# Mutating a minibinder against 1-aminocyclopropane-1-carboxylate oxidase homolog 1

The target is 1-aminocyclopropane-1-carboxylate oxidase homolog 1, from Rosaceae.

Target sequence: MFDEMPERDAFAWTTMSIKLSGHYYPACPEPDLTLGTIKHSDPSLLTLVLQDKSNGLQVLHNDQWVDVPAVDEAFVANIGDFMQLLSNDKFKSVEHRVLATSLGKPRISAATFFLPCAKDIHKPCGPIKELLSDNSPPIYRITSYAEFMSHYTVEGQIGVRALPHFKL

Starting binder: MSLEEELRSIADLALEVLAEAKREFPDEPLAIVFRVRRSPDGKRVEIKEIIPIIPGRAARRRR

Every structure and outcome here comes from a model prediction, and none from an experiment.

## Trial 1: E20V

If you make E20V in this binder, predicted binding goes down sharply. Neither side chain at this helix position touches the target steadily, yet the pose shifts, and binder E4 and R8 lose contacts with target I18, W13 and T14. Local contacts do not explain the shift, though valine's poor fit in helices may contribute.

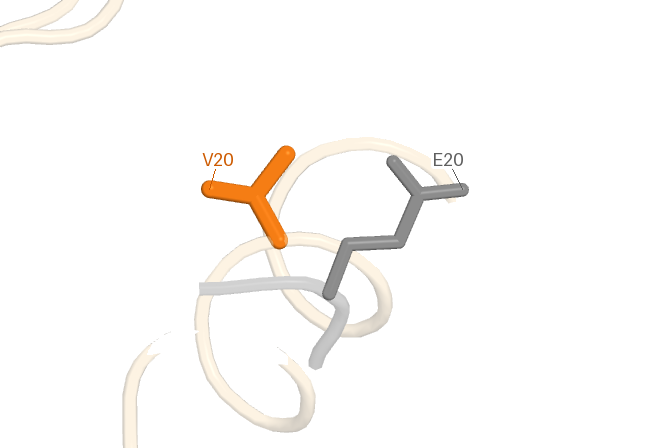
E20V, with the old binder laid onto the new pose and no target residue near enough to draw; close-ups show old side chains in gray, new ones in orange and target residues in blue. Dashes in these pictures mark polar contacts in a single prediction; some don't hold up in repeat predictions, and the text doesn't count them.

## Trial 2: R35V

Engineered into the current lead, still the starting binder, R35V greatly loosens predicted binding. On the binder's first strand, arginine hydrogen-bonds to the backbone of target D72 and lies against A74, whereas valine rests on target V71. Binder L30 and I32 also lose packing, so the short, branched side chain may unsettle the strand more widely.

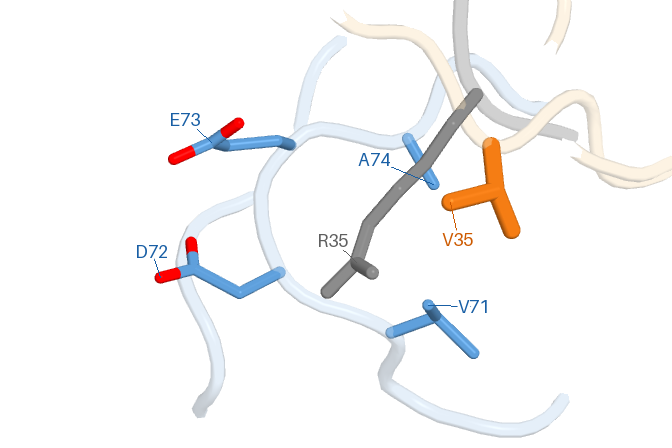
R35V beside target V71, D72, E73 and A74.

## Trial 3: E16D and P55A

The way I see it, E16D with P55A is a loss for predicted binding. The shorter acid on the helix keeps target F2, gives up M5 and forms a salt bridge with target R8. Loop position 55 touches target H61 either way. The new charge pair apparently does not make up for lost packing, but the two mutations cannot be judged separately.

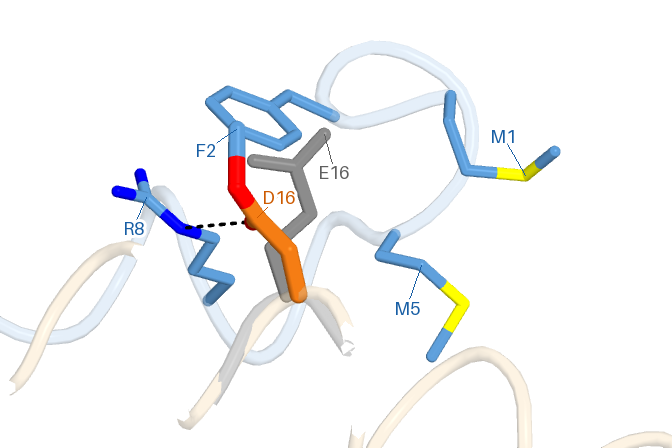
E16D with target M1, F2, M5 and R8.

## Trial 4: F34T and P55N

The binder is changed by F34T and P55N. What follows for predicted binding is severe impairment, with no reliable pose. In the lead, F34 pairs its backbone with target F75 and packs against that residue, while P55 meets target H61. Losing the aromatic ring is a plausible cause, though the loop mutation may share the blame.

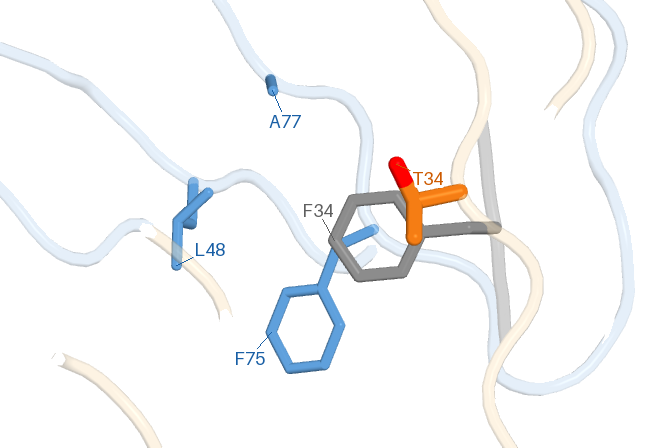
F34T near target L48, F75 and A77.

## Trial 5: F34P

If you make F34P alone, predicted binding falls steeply, and again the binder cannot be placed with confidence. Proline removes both the ring that meets target F75 and the backbone NH used in strand pairing. Position 34 probably needs hydrophobic bulk on an ordinary strand backbone.

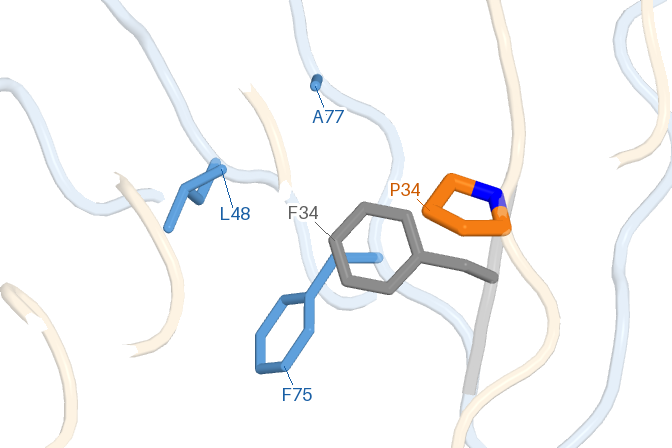
F34P near target L48, F75 and A77.

## Trial 6: A31E and I32E

Engineered into the current lead, A31E and I32E greatly weaken predicted binding and leave no dependable pose. Binder A31 only grazes target V76, A77 and N78, while I32 packs against target A77 and pairs with its backbone. Adjacent negative charges likely suit this mostly nonpolar strand poorly, though neither is tested alone.

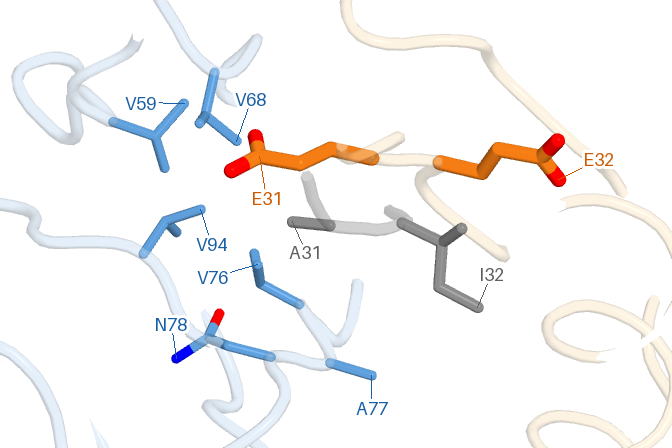
I32E and A31E laid onto the earlier design's pose, with target V59, V68, V76, A77, N78 and V94.

## Trial 7: L7V

As I read it, L7V is a loss for predicted binding. Leucine on the helix brushes target L20, L48, T112 and F114, and valine settles against F114. Elsewhere, amid other rearrangements, binder D12 loses its salt bridge to target R8 and binder L15 leaves target F91. Branching close to the backbone may alter how the helix sits.

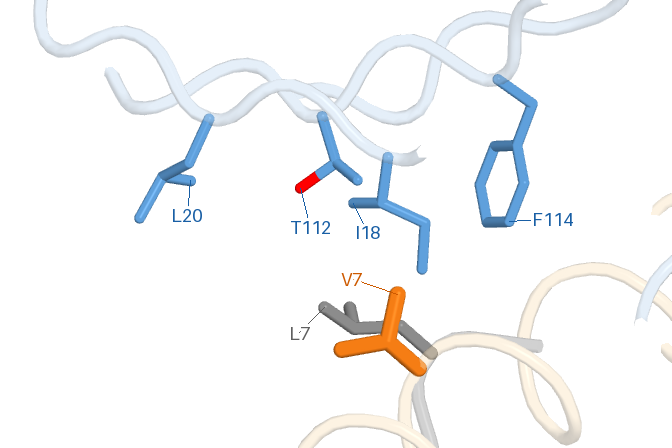
L7V with target I18, L20, T112 and F114.

## Trial 8: L7V and D12T

The binder is changed by L7V and D12T. What follows is weaker predicted binding. V7 packs on target T112 and F114. Threonine hardly reaches target R8 and W13, with which aspartate made a salt bridge and a hydrogen bond respectively, and binder E16 takes over the salt bridge. Since L7V is unfavorable alone, the cost of D12T is unclear.

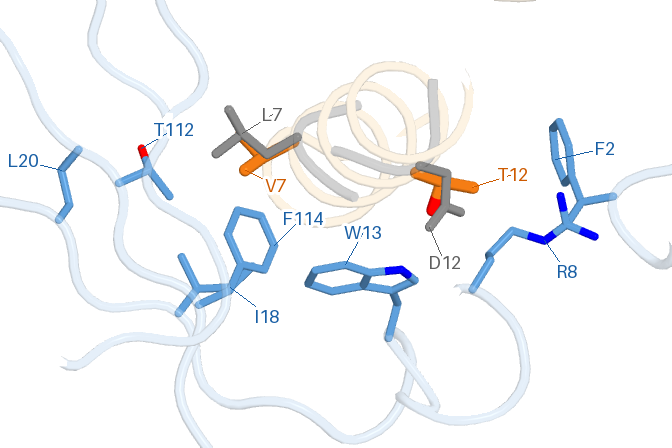
L7V and D12T with target F2, R8, W13, I18, L20, T112 and F114.

## Trial 9: L18Y

If you make L18Y, predicted binding goes up. Leucine at this helix position packs only on target I79. Tyrosine keeps that contact, extends to target A77 and F91, and hydrogen-bonds to the A77 backbone. A ring with a polar tip seems to suit this hydrophobic patch with its accessible backbone. L18Y is carried forward in the new lead.

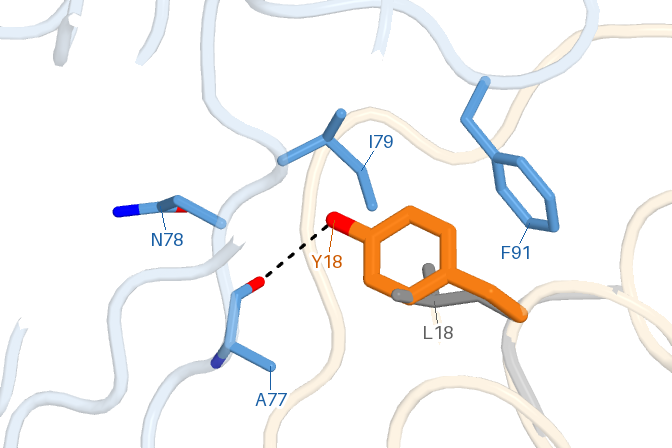
L18Y with target A77, N78, I79 and F91.

## Trial 10: L7V and E16P

Engineered into the current lead, L7V and E16P loosen predicted binding severely. V7 again meets target T112 and F114, and position 16 moves from target F2 to target R8. Binder Y18 and F34 lose packing on target A77 and F75 respectively. A mid-helix proline probably distorts the helix, compounding a valine that was already unfavorable.

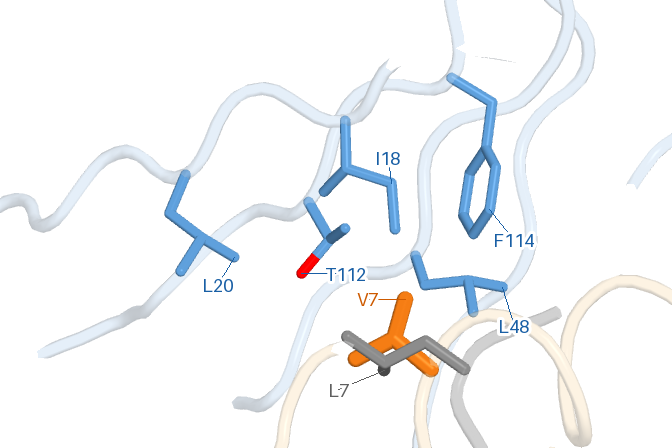
L7V with target I18, L20, L48, T112 and F114.

## Trial 11: V36P and P52A

The way I see it, V36P with P52A is a gain for predicted binding. P36 keeps valine's packing on target F75. On the second strand, A52 reaches target P69, where proline had no steady contact. Binder D27 and P29 now engage target K92, and Y18 moves its hydrogen bond from target A77 to the K92 backbone.

Relocating a proline may let the strands seat better, but neither mutation can take the credit alone. Both join L18Y in the current lead.

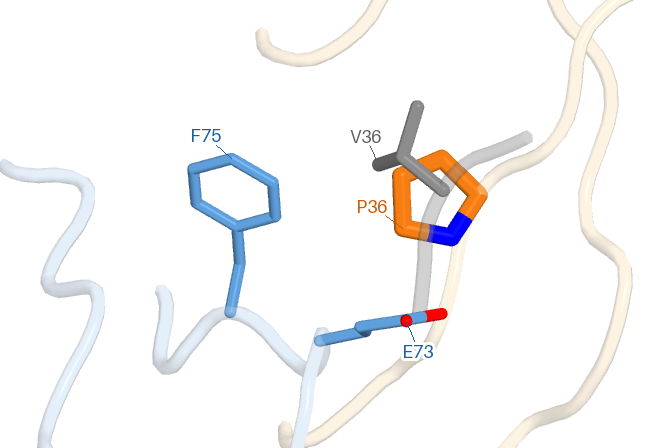
V36P beside target E73 and F75.

## Trial 12: R63F

The binder is changed by R63F. What follows for predicted binding is no net effect. Neither residue at the C-terminus makes steady contact with the target, so the added ring presumably has nothing to pack against. The lead keeps R63.

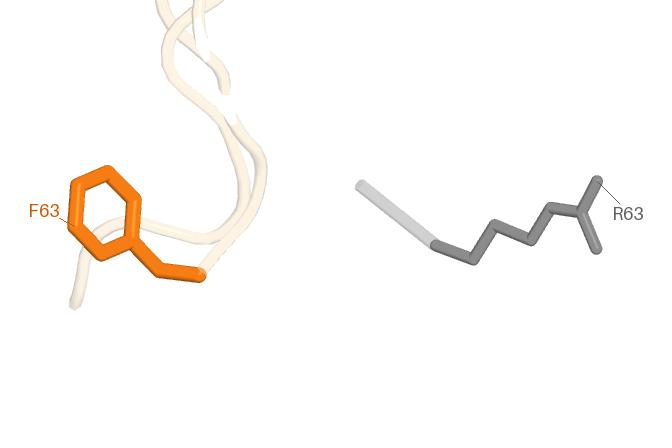
R63F, with the old binder laid onto the new pose and no target residue near enough to draw.

## Trial 13: R8H and A11T

If you make R8H and A11T in the helix, predicted binding goes down. Binder R8 hydrogen-bonds to the backbones of target W13 and M16, whereas histidine only packs on target I18 and F114. T11 adds target L46 to alanine's F114 contact, and binder D12 lets go of target W13. The missing hydrogen bonds may explain the drop, although crowding by threonine is also possible.

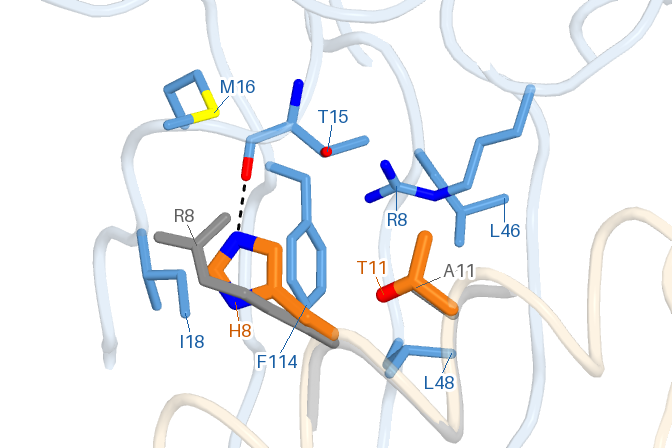
R8H and A11T with target R8, T15, M16, I18, L46, L48 and F114.

## Trial 14: R35M

Engineered into the current lead, R35M roughly preserves predicted binding and is not kept. Methionine gives up the hydrogen bond to target D72 and only skims target residues 71 to 74. That bond therefore looks dispensable here. Valine's earlier cost may have come from its shape, though it was tried in a different lead.

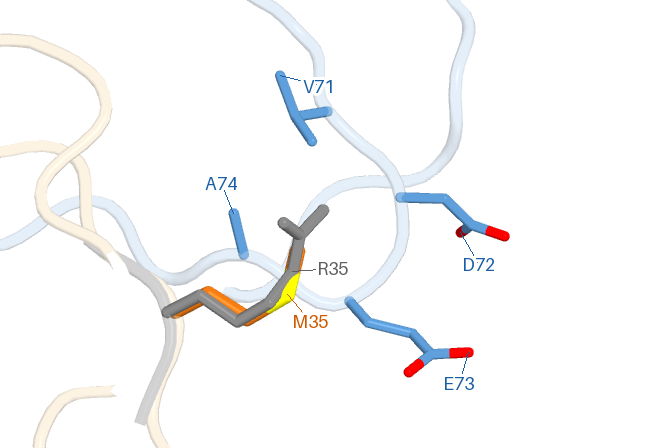
R35M beside target V71, D72, E73 and A74.

## Trial 15: A11I and P29F

To my eye, A11I with P29F is a heavy loss for predicted binding, with no trustworthy pose. In the lead, A11 on the helix sits against target F114, and P29 in the loop against target K92 and V94. Either larger side chain could crowd its site, and removing proline could also loosen the loop.

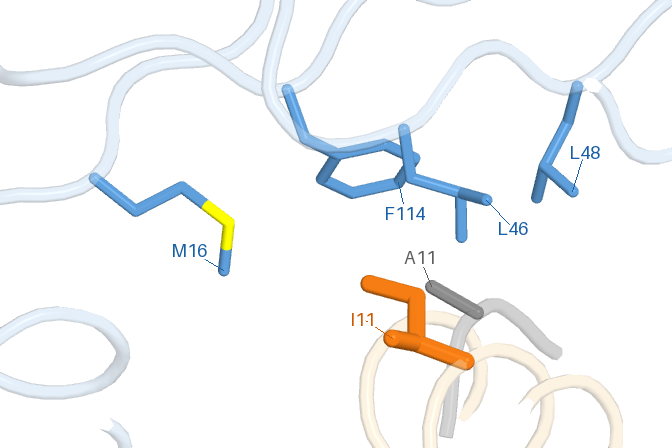
A11I near target M16, L46, L48 and F114.

## Trial 16: L15A

The binder is changed by L15A. What follows is essentially unchanged predicted binding. Leucine on the helix packs on target W13 and L46, while alanine touches target F11. Binder Y18 trades its hydrogen bond to target K92 for bonds to the A77 and I79 backbones, perhaps offsetting the lost bulk. The lead retains L15.

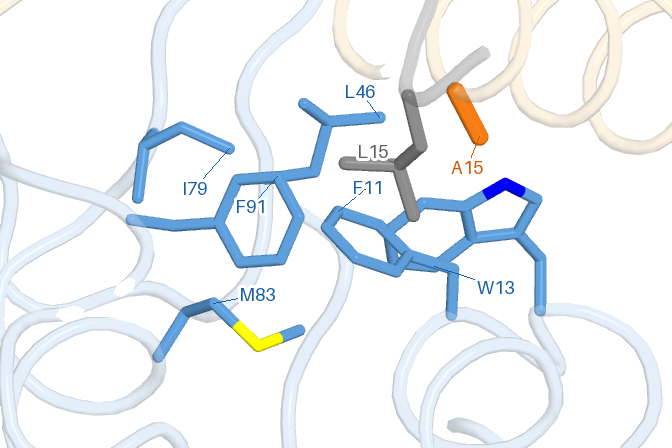
L15A with target F11, W13, L46, I79, M83 and F91.

## Trial 17: L7K and P36F

If you make L7K and P36F, predicted binding drops sharply. K7 meets target I18 in place of leucine's light contacts with L48, T112 and F114. F36 keeps target F75, adds L50, E73 and A74, and pairs with the E73 backbone. However, the pose shifts and binder R8 loses its hydrogen bonds to target W13 and M16. Either the charge or the bulky ring may displace the helix.

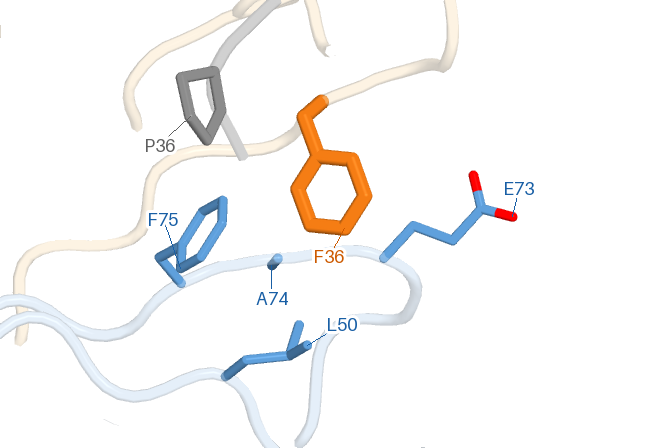
P36F, with the old binder laid onto the new pose, beside target L50, E73, A74 and F75.

## Trial 18: Y18L

Engineered into the current lead, Y18L leaves predicted binding about the same. Leucine holds target I79 but loses F91 and the K92 hydrogen bond, while binder L15 and A19 gain contact with target M5. Tyrosine's earlier advantage thus seems to depend on the surrounding design. The lead keeps Y18.

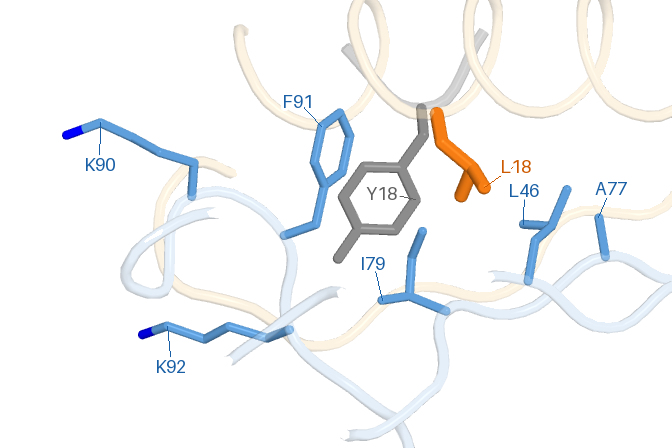
Y18L with target L46, A77, I79, K90, F91 and K92.

## The resulting design

The best design comes from trial 11 and carries L18Y, V36P and P52A. Its interface is modelled with confidence, and its predicted binding is far better than that of the starting binder.

Final binder: MSLEEELRSIADLALEVYAEAKREFPDEPLAIVFRPRRSPDGKRVEIKEIIAIIPGRAARRRR

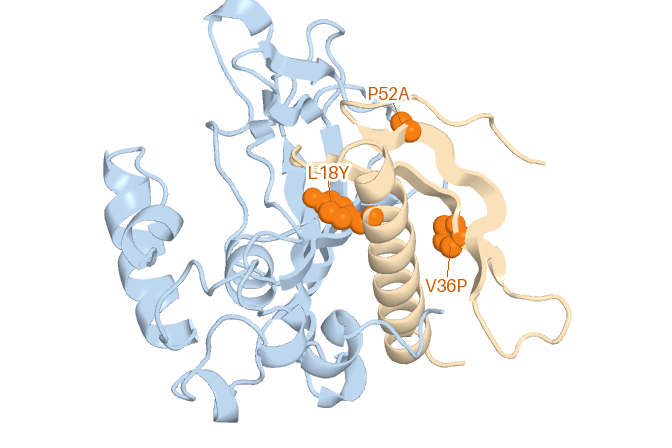
The final complex, with the target in pale blue, the binder in pale orange and side chains that differ from the start as orange spheres.

## What this target wants from a binder

The predictions favor a strand that pairs through binder I32 and F34 with the backbones of target A77 and F75, using hydrophobic side chains at both positions. Proline at 36 and alanine at 52 are favored as a pair, packing on target F75 and P69. Position 35 accepts long, flexible arginine or methionine.

Along the helix, the favored arrangement has R8 reaching the backbones of target W13 and M16, D12 bonding to W13, I10 against target L48 and F75, and a small residue at 11 against target F114. Leucine is preferred at 7. Position 18 covers target I79, with tyrosine helping in the starting binder and leucine doing about as well later. Binder loop residues 27 to 29 and P55 add contacts with target K92, V94 and H61. Positions 15 and 63 tolerate the replacements tried.

The predictions disfavor proline at 34 and valine at 7, 20 or 35. Paired mutations also suggest caution with acids at 31 and 32, proline in mid-helix, and extra bulk at 11, 29 or 36. New local contacts do not guarantee better predicted binding, especially when the helix loses its hold elsewhere.